# Reading the interface of a minibinder, change by change

The starting design is a 65-residue minibinder set against a pyridoxamine 5'-phosphate oxidase N-terminal domain-containing protein. All structures and binding effects described here are computed estimates, and confirming them would take experiments.

Target sequence: MPELAEAEARRRFTAARVARLATVDEAGRPHQVPVVCVTVSAEGTGAADRIVTAVDHKPKTTARLKRLRNIAAHPAVCLLADAYDEDWDHLWWVRADGEASVLTPGAADPAVRQAHARAVGLLCAKYPQYRDDPPAGPVIAVTVRRWSGWQARAEPSGRRTPCTPVVPETHEE

Starting design: GLEELEEVVRRIQEKLKERYGPGVVRADEPILVDSNGLTAVYYIPVIDEDGNVIEFYEVTIELKR

Backbone model:
Amino acid sequence: MPELAEAEARRRFTAARVARLATVDEAGRPHQVPVVCVTVSAEGTGAADRIVTAVDHKPKTTARLKRLRNIAAHPAVCLLADAYDEDWDHLWWVRADGEASVLTPGAADPAVRQAHARAVGLLCAKYPQYRDDPPAGPVIAVTVRRWSGWQARAEPSGRRTPCTPVVPETHEE
Amino acid sequence: GLEELEEVVRRIQEKLKERYGPGVVRADEPILVDSNGLTAVYYIPVIDEDGNVIEFYEVTIELKR
């Protein structure tokens, strides 16, 4: 099954409206939640791409605190986006692997407060649902170290097993 | 300056055409998000045909006195 090129994996990830954020707790146990997120590319400098996602600002929950504790203990994270289709020749997934940090709105460092405000603005721009109730809590910022992905590969069915061949859905030119 | 920003936007448009194919997405109006008189930071939204924001580019421009 072919691996996607890094640029194609990035393209599909950035187009996704939802991803799954994976973090690891102090004991090495996995934790995963769905998130909405925005990718920011740095033009012309070779700087890493970044992904930002908001932590729910209402009310503090065990799940909210767990993500923040996990990142503080182990900043390595990944985010996955995928497509399921009943025609399995159309399946794919893409993953960003990187390191997370936490931007708090009340941080003492003004650069952190500014980065938080910018991230909230980006999230509100991509997700109109935030515009009436912007995220007020911390933002997780991920520095992307690697984009990877996979897609299923459709083969013409001329060498099929005894079952009826897959009808060529791609008979179009 | 402004000429530098216009050139960067043009380069981003070409990258987007290569990555997504012609006419799938475009770079939208740059948004100034920071300036200290020596440099300016812009976010450039990338939007699809329906006007949905897909991603951003961050660009830093030297202003030169």
């Amino acid at each position: 099954m072919p691996e996607l090129a890094e640029a194609e994996a990035r393209r599909r990830f950035t187009a996704a409206r939802v991803a799954r954020l994976a973090t690891v707790d102090e004991a090495g146990r996995p934790h995963q939640v769905p998130v909405v997120c925005v990718t920011v590319s740095a033009e012309g400098t070779g700087a890493a791409d970044r992904i930002v996602t908001a932590v729910d600002h209402k009310p503090k929950t065990t799940a909210r605190l767990k993500r923040l504790r996990n990142i503080a203990a182990h900043p390595a994270v990944c985010l996955l986006a995928d497509a399921y289709d009943e025609d399995w020749d159309h399946l794919w997934w893409v993953r960003a692997d990187g390191e997370a940090s936490v931007l708090t709105p009340g941080a003492a460092d003004p650069a952190v407060r500014q980065a938080h405000a910018r991230a909230v603005g980006l999230l509100c721009a991509k997700y109109p649902q935030y515009r009436d109730d912007p995220p007020a809590g911390p933002v997780i910022a991920v520095t992307v170290r690697r984009w990877s992905g996979w897609q299923a590969r459709a083969e013409p069915s001329g060498r099929r097993t005894p079952c009826t061949p897959v009808v060529p859905e791609t008979h179009e030119e | 300056g402004l000429e530098e920003l216009e050139e960067v936007v043009r380069r981003i448009q070409e990258k987007l055409k290569e990555r997504y194919g012609p006419g799938v997405v475009r770079a939208d109006e740059p948004i100034l998000v920071d300036s200290n008189g020596l440099t300016a930071v812009y976010y450039i939204p990338v939007i699809d045909e329906d006007g949905n924001v897909i991603e951003f580019y961050e660009v830093t421009i030297e202003l030169k006195r």

The binder's third strand lies alongside a target strand, forming backbone hydrogen bonds with the target's Thr39, Ser41 and Glu43. Its side chains reach target helices that carry Thr14, Leu122 and Ala125. The binder's first helix runs past the target's Glu43 and on to its Arg10 and Arg11, while the first two binder strands meet target Arg118. Each design below is compared with its parent, the best design up to that point.

## The third strand and the loop before it

The first change is F56S. Binder Phe56 rests against the target's Val38, Leu122 and Ala125, and its backbone pairs with target Thr39 and Ser41. The design is predicted to bind far more weakly, with no reliable placement on the target. Serine can make the same backbone bonds, so the likely cause is the loss of a large nonpolar side chain from a hydrophobic patch.

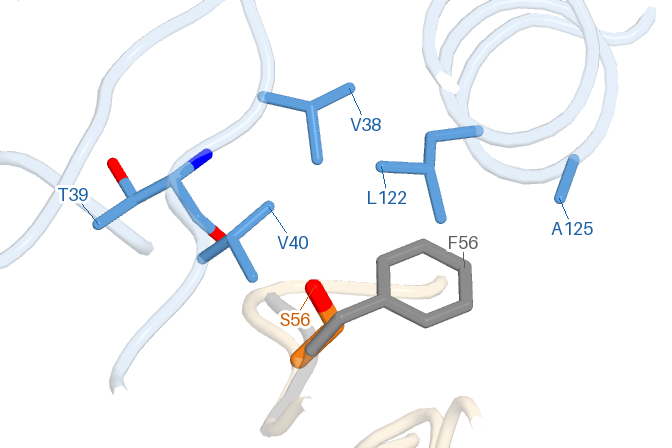
F56S laid onto the parent's pose, with the old side chain in gray, the new one in orange, and target Val38, Thr39, Val40, Leu122 and Ala125 in blue. Throughout, dashed lines are the polar contacts of just the one model drawn; a bond that most other predictions lack is treated as absent in the text.

V53D alters the preceding loop, where binder Val53 touches target Ala125 and Lys126 and makes a backbone hydrogen bond to target Arg17. This design ranks far worse, and its position on the target is uncertain. Although aspartate might seem a good partner for lysine, the valine probably sits against nonpolar atoms, where a charge would be costly to bury.

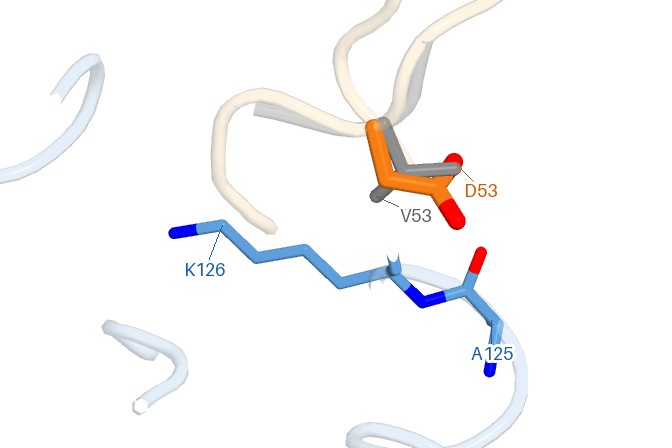
V53D overlaid on the parent's pose, beside target Ala125 and Lys126.

The next design combines Y43D with V53Y. Binder Tyr43, on the second strand, leans on target Arg118 and Leu122, while Val53 covers target Ala125 and Lys126. The pair is predicted to be damaging, and no dependable arrangement emerges. Losing the ring at 43 may uncover Leu122, and adding one at 53 may crowd the loop, but the effects cannot be separated.

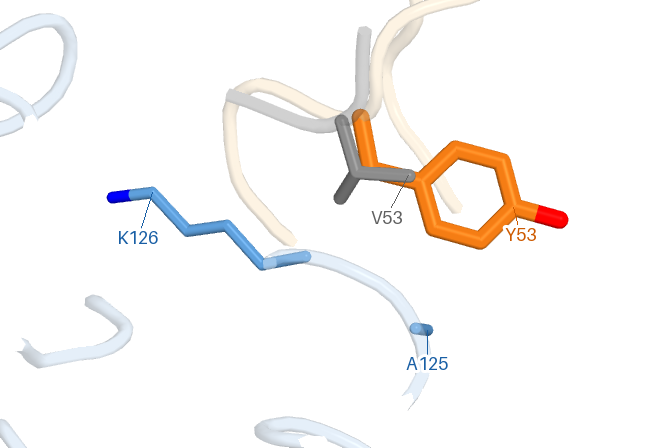
V53Y with target Ala125 and Lys126.

F56L puts another hydrophobic residue in place of the ring that meets target Val38, Leu122 and Ala125. The result is expected to be a much weaker binder, with no clear docking position. Hydrophobicity alone appears insufficient here, and the size or flat shape of the ring probably matters.

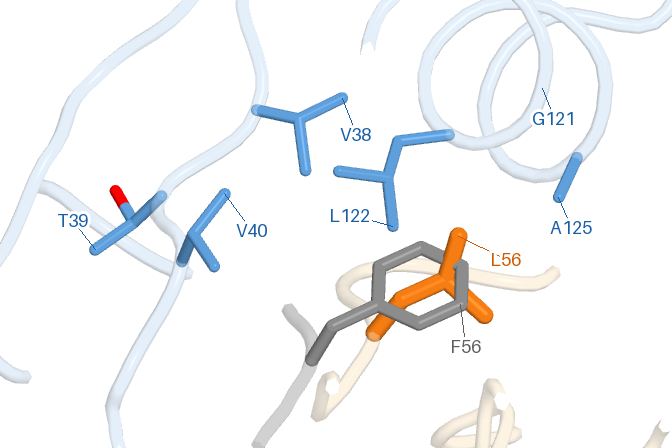
F56L among target Val38, Thr39, Val40, Gly121, Leu122 and Ala125.

## The first helix and the central patch

V8A shortens a side chain on the binder's first helix that lies against target Glu43. The design is predicted to bind better and becomes the parent. Ala8 only grazes Glu43, while binder Arg11, already its salt-bridge partner, now packs against it too. Removing nonpolar bulk may give this charged pair room to settle together.

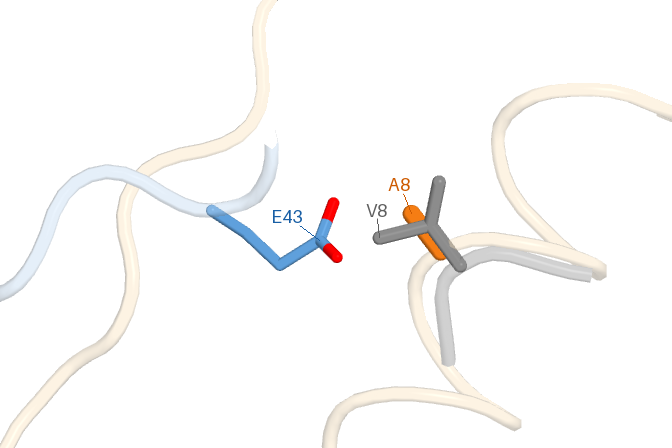
V8A next to target Glu43.

On this parent, F56V replaces a ring that touches target Val40 as well as Val38, Leu122 and Ala125. It ranks worse. Val56 keeps the backbone pairing, but its packing shrinks to Leu122. Elsewhere, binder Val59 gains packing against target Glu43 and binder Arg11 loses it. Valine suits strands, yet it seems too short to span this patch.

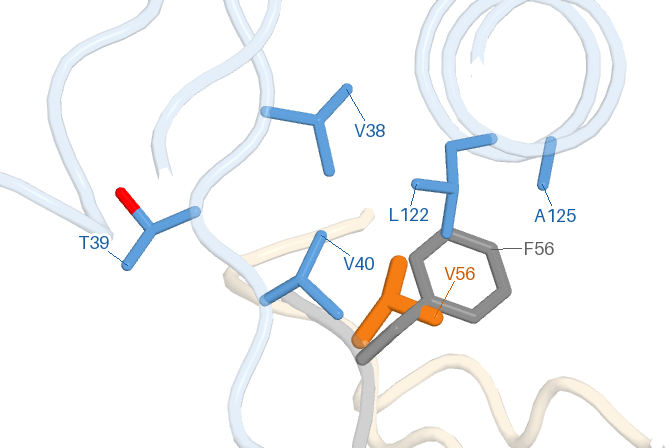
F56V facing target Val38, Thr39, Val40, Leu122 and Ala125.

I12K and R19M come together on the first helix. Binder Ile12 lies against target Glu43, and binder Arg19 sits near another positive charge, target Arg10. The combination is predicted to bind more weakly. Lys12 forms a salt bridge with Glu43 and Met19 contacts target Arg11, but the binder's own Arg11 loses both its bridge and its packing with Glu43. Lysine may simply displace a better partner, though neither change is tested alone.

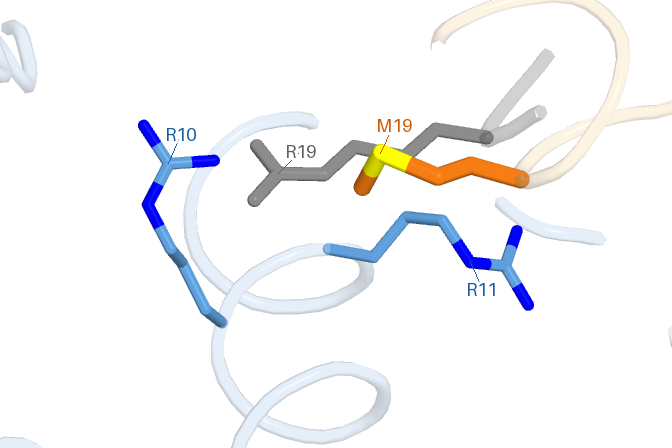
R19M near target Arg10 and Arg11.

## Along the paired strands

E55D and Y57F each trim a third-strand side chain. In the parent, Glu55 forms a salt bridge with target Arg10 and touches target Thr14, while Tyr57 lies over target Ser41 and Glu43. Much worse binding is predicted, and the binder finds no well-defined seat. Both changes are chemically conservative, which suggests that reach at 55, the hydroxyl at 57, or both are important.

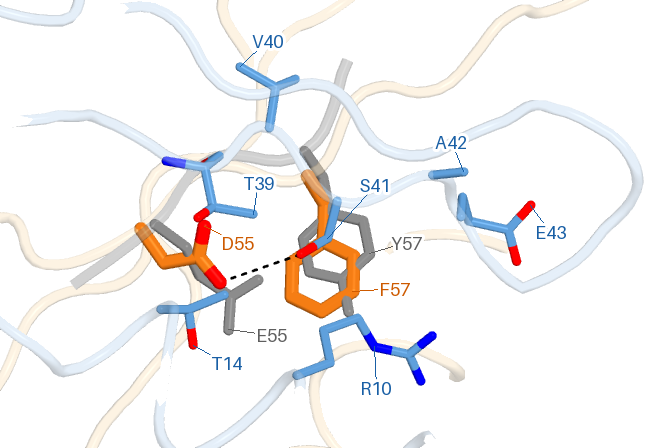
E55D and Y57F with target Arg10, Thr14 and the stretch from Thr39 to Glu43.

E58Y exchanges an acid for an aromatic ring. Binder Glu58 bridges to target Arg50, and its backbone bonds to target Ser41 and Glu43. The change is predicted to be highly damaging, leaving no trustworthy model of the complex. Tyrosine cannot replace the charge pairing, and its bulk may also disturb the adjoining strands.

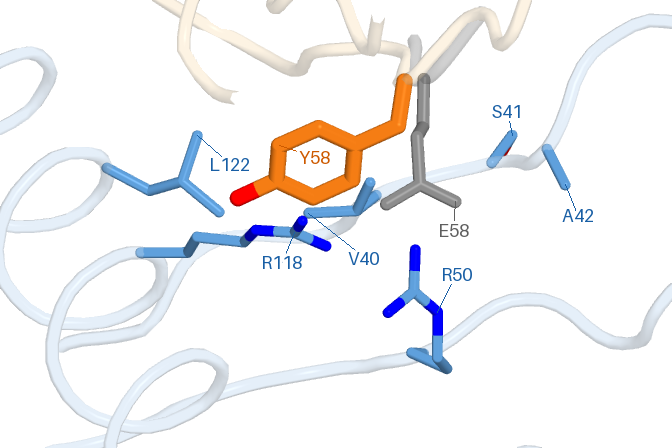
E58Y placed on the parent's pose, with target Val40, Ser41, Ala42, Arg50, Arg118 and Leu122.

E55A removes most of the side chain that reaches target Arg10 and Thr14. This design is expected to be a weaker binder. Ala55 makes only glancing contact with target Thr14, Val38 and Thr39, so it probably gives up both the salt bridge and useful packing with little in return.

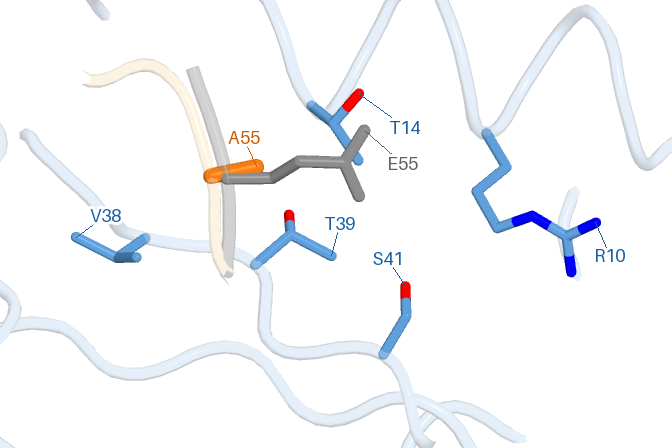
E55A beside target Arg10, Thr14, Val38, Thr39 and Ser41.

E55H and F56T change two neighbors, the glutamate that meets target Arg10 and Thr14 and the ring on the hydrophobic patch. Together they rank far worse, and the new contacts cannot be read with confidence. Losing Phe56 could be enough, judging by the single changes there, so histidine's share is unknown.

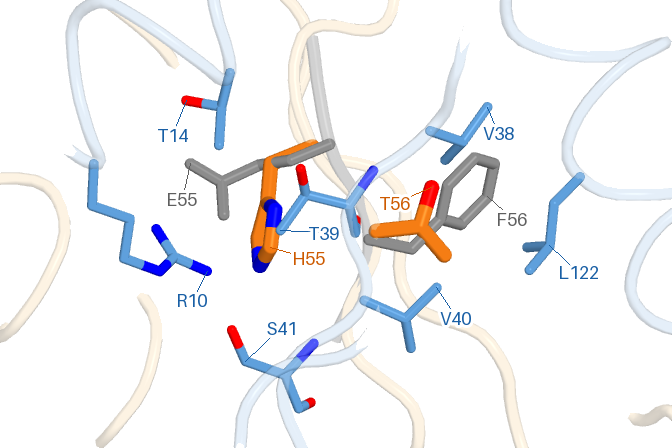
E55H and F56T superimposed on the parent's pose, with target Arg10, Thr14, Val38 to Ser41, and Leu122.

## Across the binder's sheet

D34T is paired with F56L. Binder Asp34, on the first strand, hydrogen-bonds to target Gln114 and both packs and forms a salt bridge with target Arg118, while Phe56 covers the patch around target Leu122. The design is predicted to bind far more weakly and has no settled orientation. Because F56L alone is very damaging in the starting design, this says little about threonine at 34.

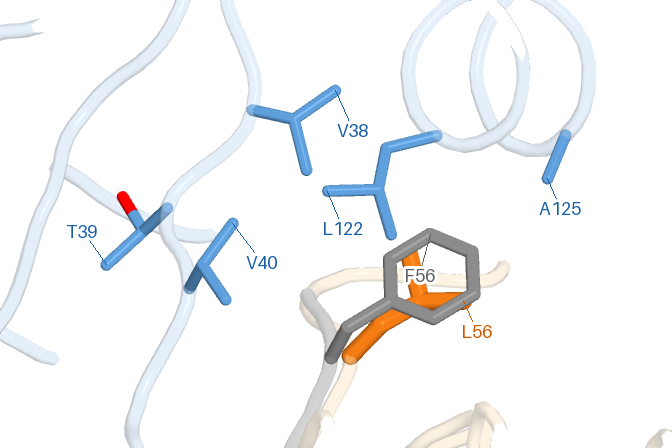
F56L with target Val38, Thr39, Val40, Leu122 and Ala125.

V41F and Y57N involve the second and third strands. Binder Val41 has no consistent contact with the target, whereas Tyr57 rests on target Ser41 and Glu43. A much weaker binder is expected, and its placement is unresolved. Asparagine may cover the target strand poorly, or the added phenylalanine may disrupt the binder's own packing.

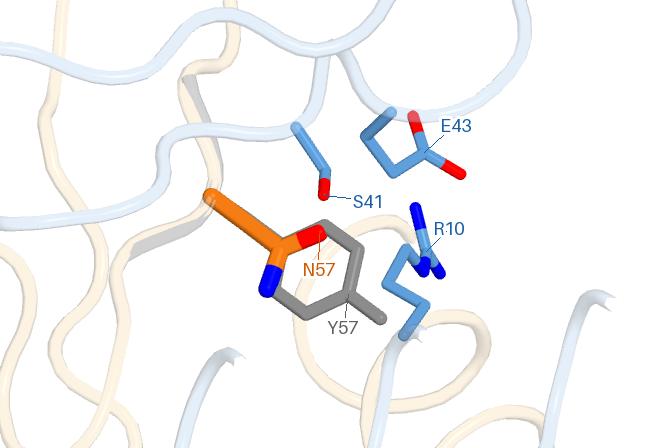
Y57N near target Arg10, Ser41 and Glu43.

R11K and Y57Q both alter partners of target Glu43. Binder Arg11 packs and pairs its charge with it, and Tyr57 touches it along with target Ser41. This design is predicted to bind far worse. Lys11 makes no lasting target contact, and Gln57 only brushes Ser41 and Glu43. Binder Arg19 picks up a salt bridge to Glu43, but binder Ile12 loses its packing there and Glu58 its backbone bond. The contacts around Glu43 seem to depend on one another, though either change could start the unraveling.

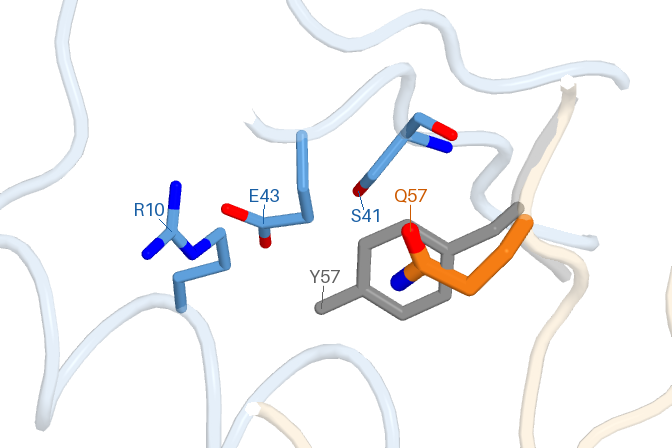
Y57Q alongside target Arg10, Ser41 and Glu43.

## Facing the target helix around Thr14

Y20W enlarges an aromatic residue on the binder's first helix, where Tyr20 lies against target Arg11. The design is predicted to bind much more tightly and takes over as parent, with V8A retained. Trp20 keeps that contact and also reaches target Ala15, although binder Arg11 stops packing against target Glu43. The broader indole ring likely covers more of the target helix's nonpolar surface.

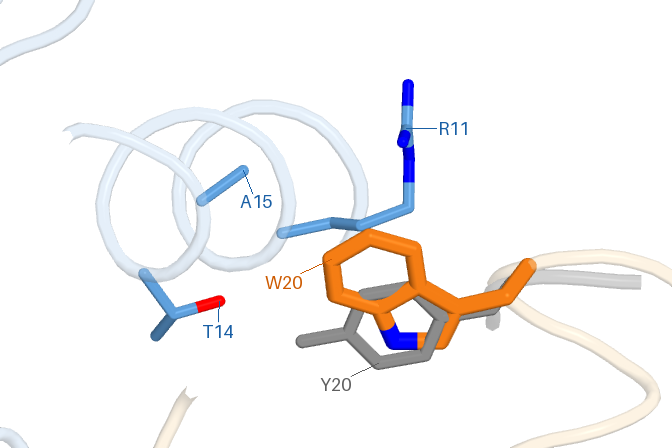
Y20W against target Arg11, Thr14 and Ala15.

R19E and E55M change two binder residues near target Arg10. Arg19 holds a like charge close to it, while Glu55 bridges to it and touches target Thr14. The pair is predicted to be advantageous, and both changes are carried forward. Glu19 now supplies the bridge to Arg10, and Met55 lies against target Thr14 and Thr39. Binder Tyr57 gains packing with target Glu43, while Phe56 loses it with target Val40. Plausibly, moving the acid to the helix removes a repulsion and frees position 55 for packing, but the credit belongs to the pair.

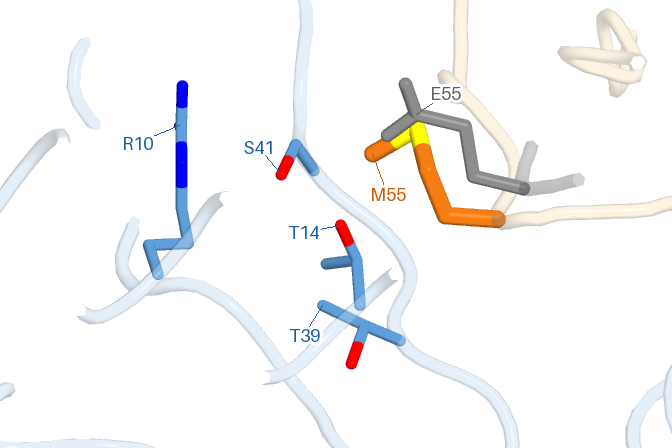
E55M with target Arg10, Thr14, Thr39 and Ser41.

I54L shifts the branch point of a third-strand side chain. Binder Ile54 touches target Thr14 and makes a backbone hydrogen bond to target Lys126. The design ranks about the same, so the parent stays. Leu54 keeps the hydrogen bond but loses the Thr14 contact, and binder Tyr57 no longer packs against target Glu43. These particular contacts may contribute little.

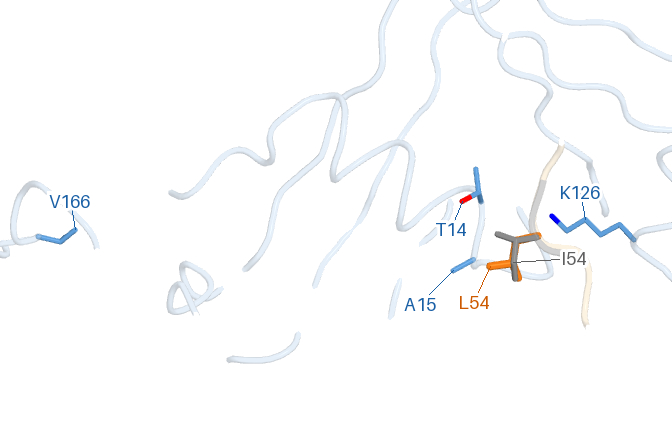
I54L among target Thr14, Ala15, Lys126 and Val166.

## The whole interface

The best design carries V8A, R19E, Y20W and E55M. It ranks far better than the start, and its interface is predicted with confidence.

Final design: GLEELEEAVRRIQEKLKEEWGPGVVRADEPILVDSNGLTAVYYIPVIDEDGNVIMFYEVTIELKR

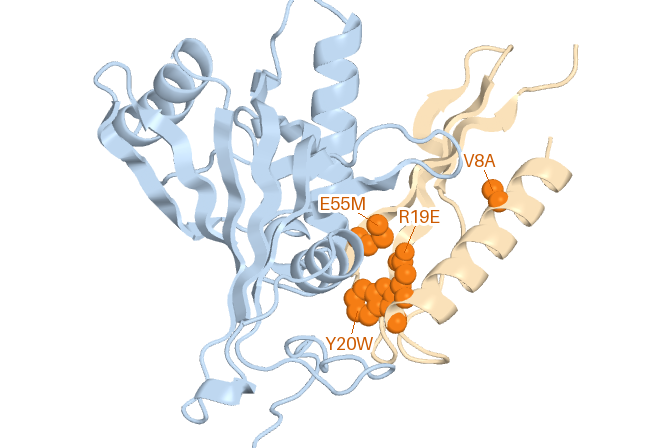
The final complex, with the target in pale blue, the binder in pale orange and side chains that differ from the start as orange spheres.

The predictions favor a binder strand that pairs with the target from Thr39 to Glu43 and sets Phe56 onto target Val38, Leu122 and Ala125. Around this anchor, they favor keeping Val53 against target Ala125 and Lys126, and Glu58 opposite target Arg50. Binder Arg11, Ile12 and Tyr57 around target Glu43 also look worth keeping, as does Tyr43 on target Arg118 and Leu122, though that evidence comes from combined changes.

The predicted gains come from a small residue at binder position 8, a broad aromatic at 20, and an acid at 19 facing target Arg10 together with a long nonpolar side chain at 55. Position 54 accepts either isoleucine or leucine. The changes to avoid, by these estimates, are smaller nonaromatic residues at 56, an acid at 53, a cut to alanine at 55, a ring in place of the acid at 58, and substitutions that break the salt bridge between binder Arg11 and target Glu43.